Biochemist: The target is the VRR-NUC domain-containing protein from Negativicoccus succinicivorans: MIDERDVERYLIKECEKRGWLCWKFVSPGRRGVPDRIVIRPGAVAFVEVKRKGGRVSPLQLRRIDELTRRGVAARVVKTKGDIDEMIREWESRDEV

The starting nanobody, numbered sequentially along its chain, is: EVQLVESGGGLVQAGGSLRLSCVASGITVEDHALAWYRQPPGNERDWVATIVLDLTIYADSVKGRFTVSRDNAKNTLYLQMNSLEPEDTATYYCWDQRNRIWGQGTLVTVSS

The two are predicted to dock like this:
């Protein structure tokens, strides 16, 4: 059974392979911000990790929209496949 | 045309302070994710800090000493640098993540 911790561990490992920072993000005074921040050359991105079937709250969706509108990737990942696709998209953009 | 123009660099003694400015044109700083990077002499650019919305994120090496902020009325990003160390010597750049645009840079030299 793949749970949220398994998905999070996979995210951390895939970031480490690439030399990217993947930190737990805490935002005093602003709720609903995704709880992982990924820092790679030229970009900061936020990642909300959920288990498969996990829900994203309306506040979290609003924060994701706010970040995305400002050019910051903000993604919900629930599976290792979600992470693979997300990273493929980021690496494709970085090559431009 | 989007432009970012840094200023405020200079020579400062270790333990001192400087405030850098990045004036933006062609964008509204409130609507973008903006960052400070620095390039020490002979080295690659290193990430320093990012601001998006009211969220601020700092590299471990500057956390507690540097503060990023913006003044939306002046369309300007700031970096307040306190307790400066010789290792902070670098050219500092403003970066707009959305447009992938750099400023020209401003040199900071911290002497012992």
């Amino acid at each position: 059974m793949i749970d949220e911790r398994d998905v999070e561990r996979y995210l951390i490992k895939e970031c480490e392979k690439r030399g990217w920072l993947c930190w737990k993000f805490v935002s005093p005074g602003r709720r609903g911000v995704p709880d992982r921040i990924v820092i790679r050359p030229g970009a900061v991105a936020f990642v909300e990790v959920k288990r498969k079937g996990g829900r994203v709250s309306p506040l979290q969706l609003r924060r994701i929209d706010e970040l995305t509108r400002r050019g910051v990737a903000a993604r919900v990942v629930k599976t290792k496949g979600d992470i693979d696709e997300m990273i493929r998209e980021w690496e494709s953009r970085d090559e431009v | 045309e989007v432009q970012l123009v840094e200023s405020g660099g200079g020579l400062v003694q270790a333990g001192g302070s400087l405030r850098l400015s990045c004036v933006a044109s062609g964008i509204t700083v409130e609507d973008h994710a903006l960052a400070w990077y620095r390039q020490p002499p002979g080295n690659e650019r290193d990430w320093v800090a990012t601001i998006v919305l009211d969220l601020t994120i700092y590299a471990d090496s500057v956390k507690g000493r540097f503060t990023v902020s913006r003044d939306n009325a002046k369309n300007t990003l700031y970096l307040q640098m306190n307790s400066l160390e010789p290792e902070d010597t670098a050219t500092y750049y403003c970066w707009d993540q959305r447009n992938r645009i750099w400023g020209q840079g401003t040199l900071v030299t911290v002497s012992s």

Structural biologist: Every structure and binding effect here is computed from modelled interfaces, with nothing measured.

Biochemist: Rate V52I in the binder: does it help, hurt, or make no difference?

Structural biologist: It hurts predicted binding badly. Val52, in CDR2, nestles against the target's Leu67, Arg70 and Val72, and the isoleucine variant has no reliable docked position. The spot may be too snug for an extra carbon.

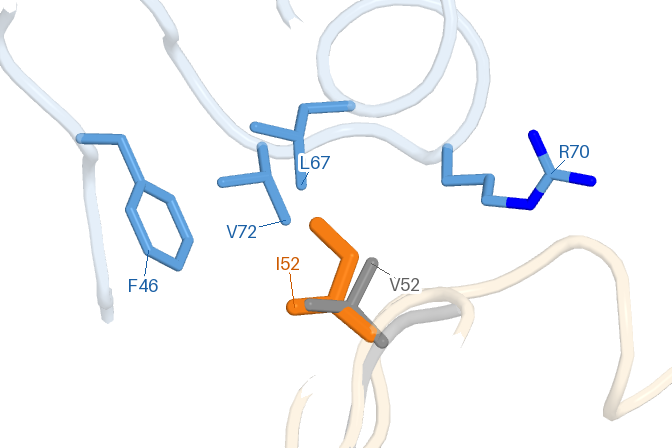
V52I laid onto the earlier pose near target Phe46, Leu67, Arg70 and Val72, with the old side chain gray, the new one orange and target residues blue. In every panel, a dashed line is a polar contact in that particular model; the discussion ignores those that don't recur across predictions.

Biochemist: Which way does D54E/R98N shift affinity?

Structural biologist: Sharply downward, in the prediction. Asp54 forms a salt bridge with target Arg30, while Arg98, in CDR3, hydrogen-bonds to the target's Arg69 backbone and rests on Gly71. The variant finds no convincing placement. Glutamate lengthens one side chain and asparagine shortens the other, and either could be responsible.

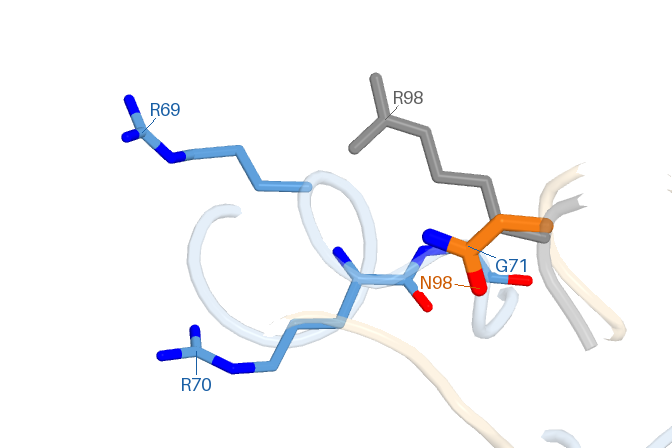
R98N beside target Arg69, Arg70 and Gly71.

Biochemist: Give me a call on D54A: keep, cut, or indifferent?

Structural biologist: Cut; modelled binding is far worse. Alanine cannot pair with the target's Arg30, and the docking becomes uncertain. That suggests the aspartate's salt bridge helps anchor CDR2.

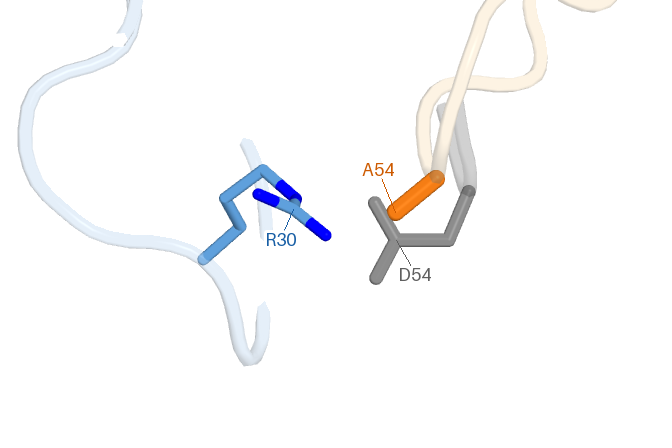
D54A laid onto the earlier pose near target Arg30.

Biochemist: Suppose someone swaps in L53A/Q97L. Is that an upgrade?

Structural biologist: No, a large predicted downgrade. Leu53 lies against the target's Glu66, Leu67 and Arg70. Gln97 touches target Ala43 and hydrogen-bonds to the backbones of Val44 and Gly71. No dependable complex emerges. Alanine gives up bulk and leucine lacks the amide, but I can't separate their effects.

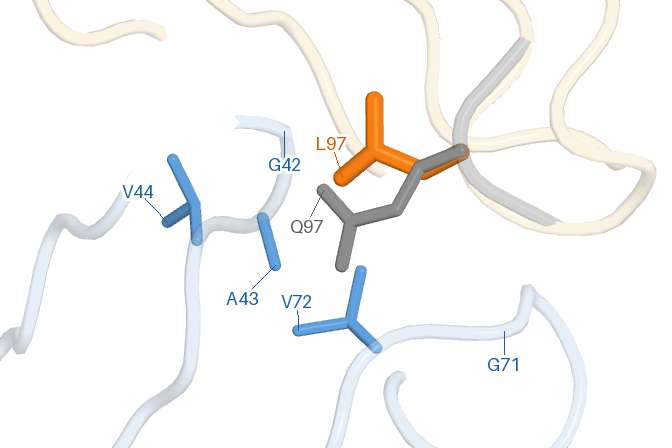
Q97L laid onto the earlier pose near target Ala43, Val44 and Gly71.

Biochemist: How do you rate E30D/R100G?

Structural biologist: It is expected to hurt a great deal. Glu30, in CDR1, makes a backbone hydrogen bond with target Arg70, and Arg100 sits near the like-charged Arg93 of the target. Removing that repulsion sounds attractive, yet the variant has no trustworthy pose. The old contacts don't explain why.

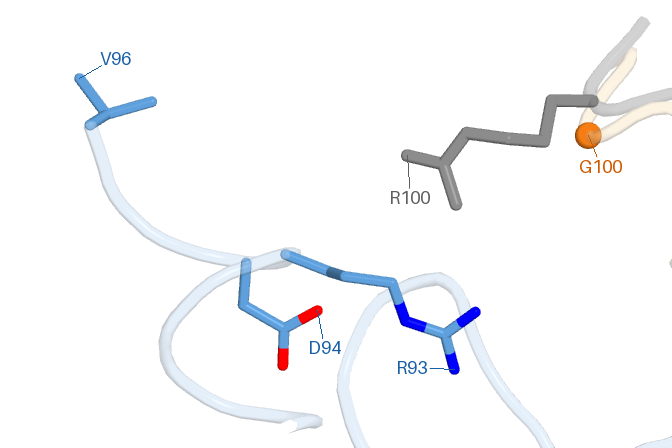
R100G beside target Arg93, Asp94 and Val96.

Biochemist: Predict the direction for L34M/R98K.

Structural biologist: Upward; affinity likely rises, and this becomes the incumbent. Lys98 keeps the bond to the target's Arg69 backbone and the contact with Gly71, and now leans on Arg70 too. The binder's Tyr37 also settles against target Gly42. Neither leucine nor methionine at 34 touches the target consistently, so lysine is the more visible explanation, though the pair shares the credit.

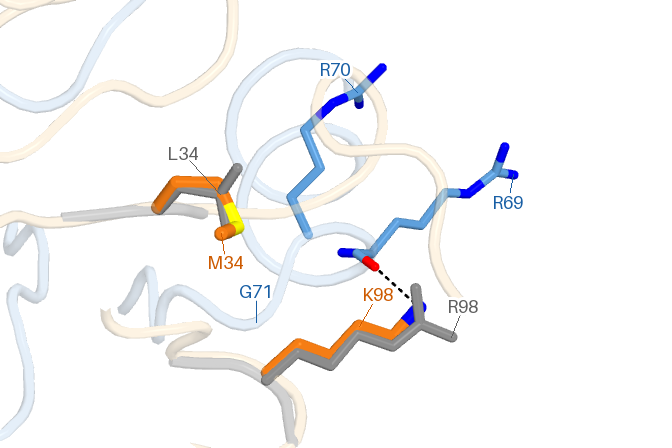
R98K and L34M, with target Arg69, Arg70 and Gly71.

Biochemist: Keep or cut H32M?

Structural biologist: Cut; computed binding falls steeply. His32, in CDR1, only grazes target Arg70, yet with methionine the nanobody cannot be placed with confidence. So faint a contact hardly explains the loss, and perhaps histidine supports the loop's shape.

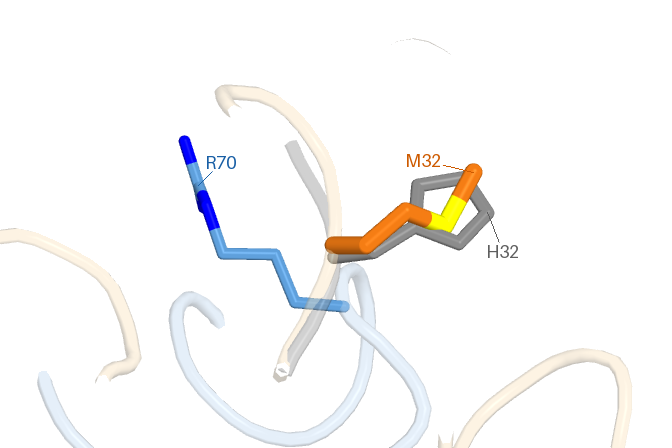
H32M beside target Arg70.

Biochemist: Would W95T/R100K be an upgrade?

Structural biologist: No, the models make it a major downgrade. Trp95 lies against target Gly42 and hydrogen-bonds to its backbone. In the incumbent, Arg100 forms a salt bridge with target Asp94, despite nearby Arg93. The variant's docking is unresolved. Lysine retains the charge while threonine loses the large ring, so I suspect position 95, without proof.

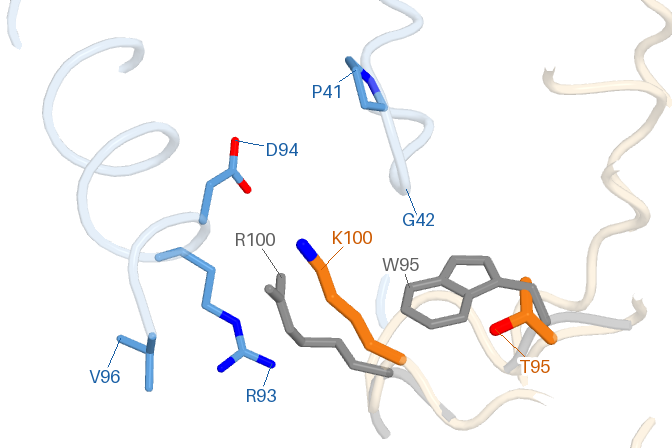
R100K and W95T laid onto the earlier pose near target Gly42, Arg93 and Asp94.

Biochemist: Does D54N help or hurt?

Structural biologist: It hurts heavily, by prediction. Asparagine is about the size of aspartate but cannot form the salt bridge with target Arg30, and no credible pose results. Together with the alanine result, that points to a need for negative charge here.

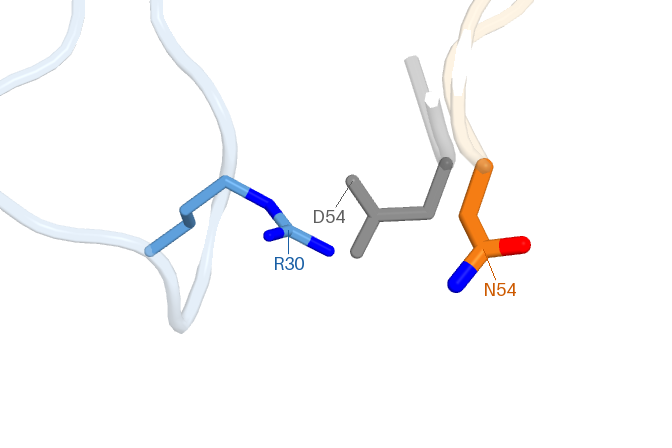
D54N beside target Arg30.

Biochemist: Where does I57L move affinity?

Structural biologist: Downward; it likely drops. Ile57, in CDR2, contacts the target's Ile37. Leucine keeps that and adds target Phe25, while the binder's Arg100 gains a hydrogen bond to the target's Arg93 backbone. Those gains don't account for a decline, though isoleucine's branching may suit the local backbone better.

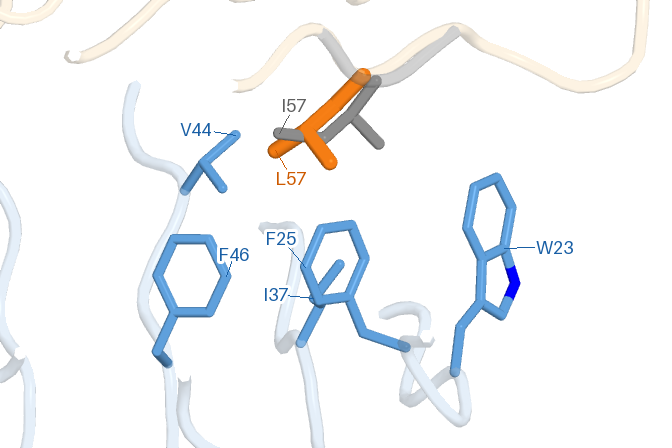
I57L among target Trp23, Phe25, Ile37, Val44 and Phe46.

Biochemist: What is your call on L55I?

Structural biologist: Keep; predicted binding improves, giving a new incumbent. Leu55 rests on the target's Phe25, whereas isoleucine reaches both Phe25 and Phe46. Branching closer to the backbone seems to fit this aromatic patch better. The gain comes even though Arg100 loses its salt bridge with target Asp94.

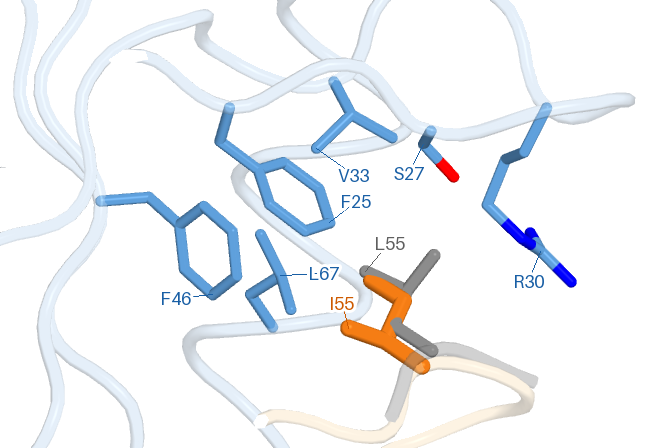
L55I among target Phe25, Arg30, Val33 and Phe46.

Biochemist: Suppose Y58F goes in. Is that an upgrade?

Structural biologist: More of a wash in the models, so tyrosine stays. Either ring at this CDR2 position merely brushes target Trp23, and the hydroxyl appears to contribute little.

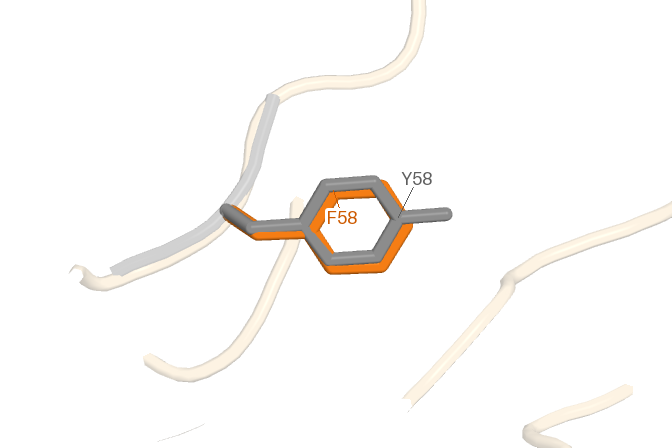
Y58F, with no target residue close enough to be drawn.

Biochemist: Rate I55V for me.

Structural biologist: It hurts computed binding severely. Valine holds on to target Phe25 but loses Phe46, and the backbone hydrogen bond between the binder's Glu30 and target Arg70 also disappears. Valine branches as isoleucine does but is a carbon shorter, so reach apparently matters as well.

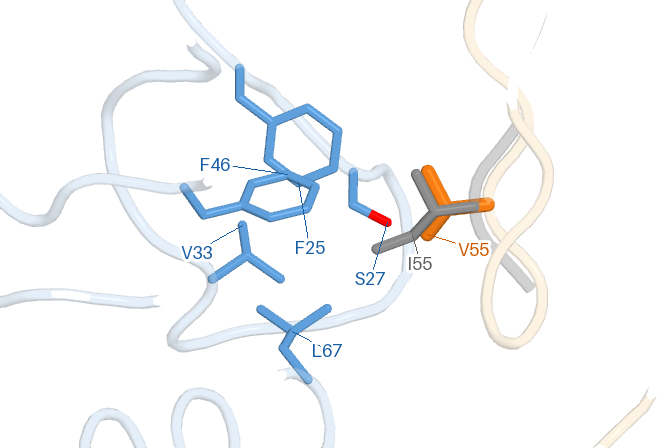
I55V among target Phe25, Val33 and Phe46.

Biochemist: Which direction for I57W/Q97D?

Structural biologist: Far downward, as modelled. Ile57 sits against target Ile37, and Gln97 bonds to the target's Val44 and Gly71 backbones. The variant lacks a well-defined binding position. Tryptophan may crowd the patch, and aspartate is shorter than glutamine and cannot donate side-chain hydrogen bonds. Either might be enough.

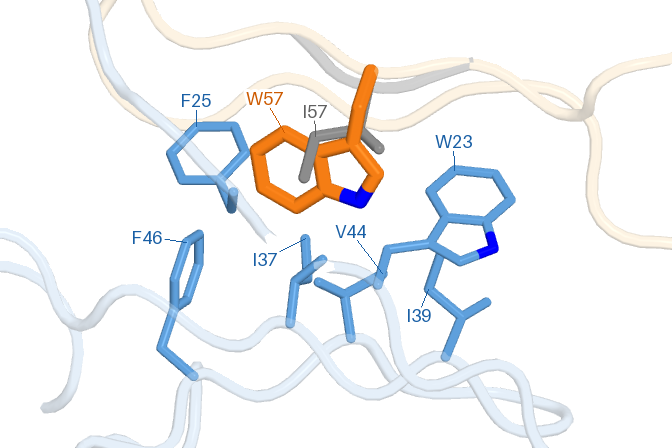
I57W laid onto the earlier pose near target Trp23, Phe25, Ile37 and Phe46.

Biochemist: Y58Q: keep, cut, or indifferent?

Structural biologist: Keep; binding is predicted to improve, and this is now the incumbent. Glutamine skims target Trp23 just as tyrosine does, but the neighbouring Ile57 now presses against that tryptophan. The benefit may be indirect, with removal of the ring letting the binder settle closer.

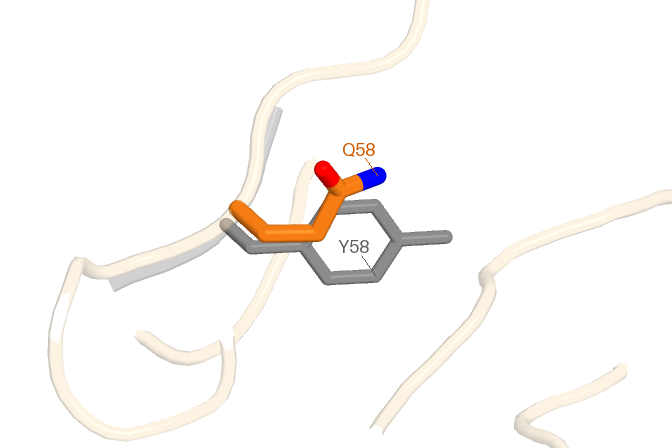
Y58Q, with no target residue close enough to be drawn.

Biochemist: Would H32M be an upgrade on this incumbent?

Structural biologist: No, a steep predicted downgrade. This time there is a pose to inspect, and methionine makes the same marginal contact with target Arg70 as histidine. The contacts leave the penalty unexplained.

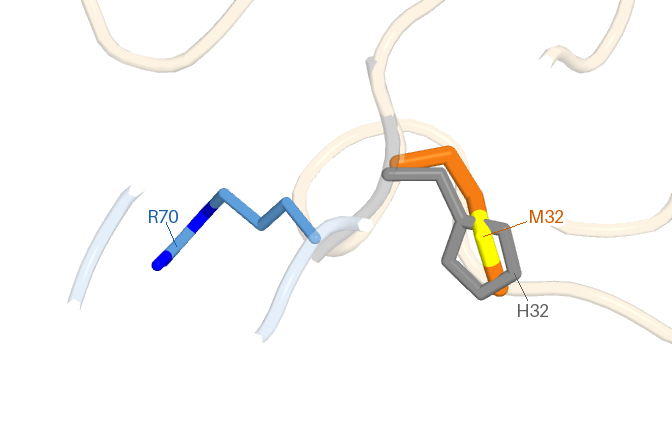
H32M next to target Arg70.

Biochemist: How does I55L rate here?

Structural biologist: It hurts greatly in the prediction. Ile55 now touches the target's Phe25, Val33 and Phe46, and leucine trades Phe46 for Arg30. The binder's Ile57 also shifts from target Trp23 to Phe25. Leucine does reach Phe46 in the starting design, but isoleucine seems to hold that contact more dependably.

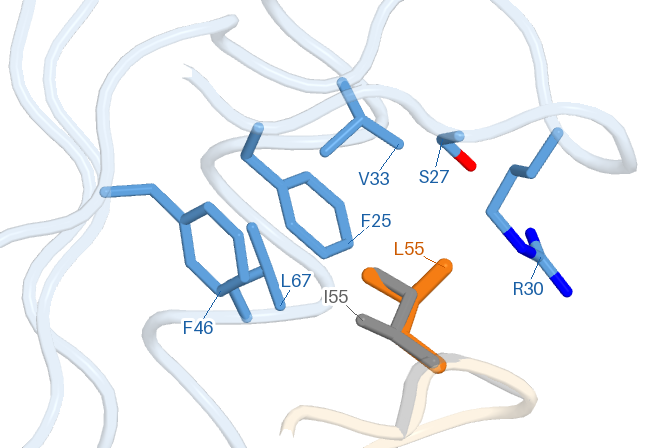
I55L among target Phe25, Arg30, Val33 and Phe46.

Biochemist: Predict how L53F shifts affinity.

Structural biologist: Downward; it likely drops a long way. Phenylalanine keeps the contacts with the target's Glu66 and Arg70 but exchanges Leu67 for Arg30. The ring probably fits the helix surface less well than leucine, sacrificing a hydrophobic partner.

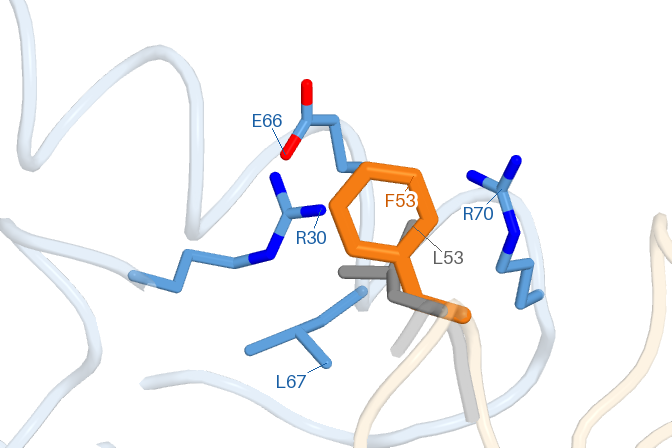
L53F among target Arg30, Glu66, Leu67 and Arg70.

Biochemist: And your call on H32M/T56L?

Structural biologist: Indifferent; modelled binding is about flat, so the incumbent stands. Met32 again just grazes target Arg70, and position 56, in CDR2, has no lasting target contact as threonine or leucine. Since H32M alone is so costly on this same incumbent, Leu56 may compensate, but the contacts don't show how.

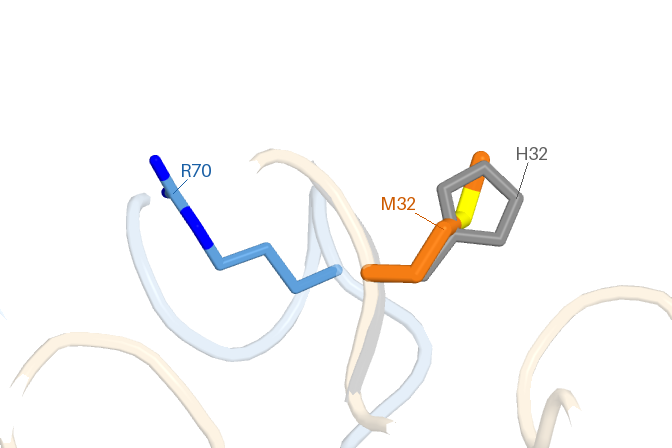
H32M close to target Arg70.

Biochemist: Which design comes out best overall?

Structural biologist: The one carrying L34M/L55I/Y58Q/R98K. Its predicted binding is far better than the starting design's, with moderate confidence in the modelled interface. Its sequence is: EVQLVESGGGLVQAGGSLRLSCVASGITVEDHAMAWYRQPPGNERDWVATIVLDITIQADSVKGRFTVSRDNAKNTLYLQMNSLEPEDTATYYCWDQKNRIWGQGTLVTVSS

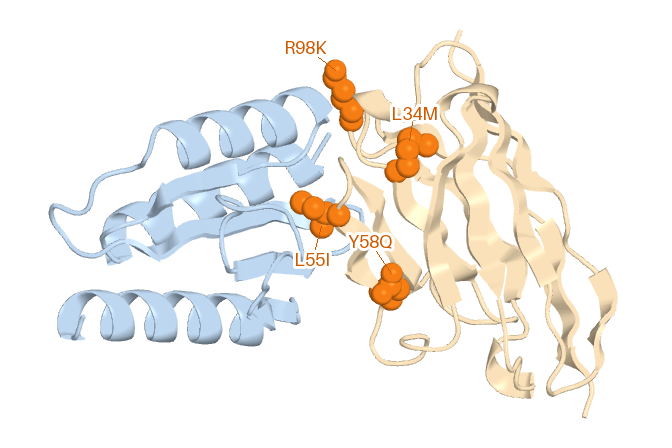
The final complex, with the target pale blue, the binder pale orange and side chains that differ from the start as orange spheres.

Biochemist: So what does this target want from a binder?

Structural biologist: The predictions favor medium-sized aliphatic side chains in CDR2, each with a particular shape. Val52 and Leu53 cover the target's helix around Leu67 and Arg70. Ile55 meets target Phe25, Val33 and Phe46, and Ile57 meets Trp23 and Ile37. Between them, aspartate at 54 supplies a negative charge for target Arg30. At 58, glutamine is preferred to an aromatic ring.

The models also favor keeping the hydrogen bonds to the target's backbone: Tyr37 and Trp95 to Gly42, Gln97 to Val44 and Gly71, and Lys98 to Arg69. The evidence for 95, 97 and 98 comes only from paired changes, and Tyr37 is never varied. The binder's Glu30 and Ala33 make backbone bonds with target Arg70, while Trp47, Thr50 and Asp60 fill out the contact with the target's strands.

The steps argue against neutralizing 54, enlarging 52, putting phenylalanine at 53, using valine or leucine at 55, or changing His32 to methionine by itself. Even an isomer, such as leucine for Ile57, can lower predicted binding while adding contacts, so fit seems to matter more here than how much is touched.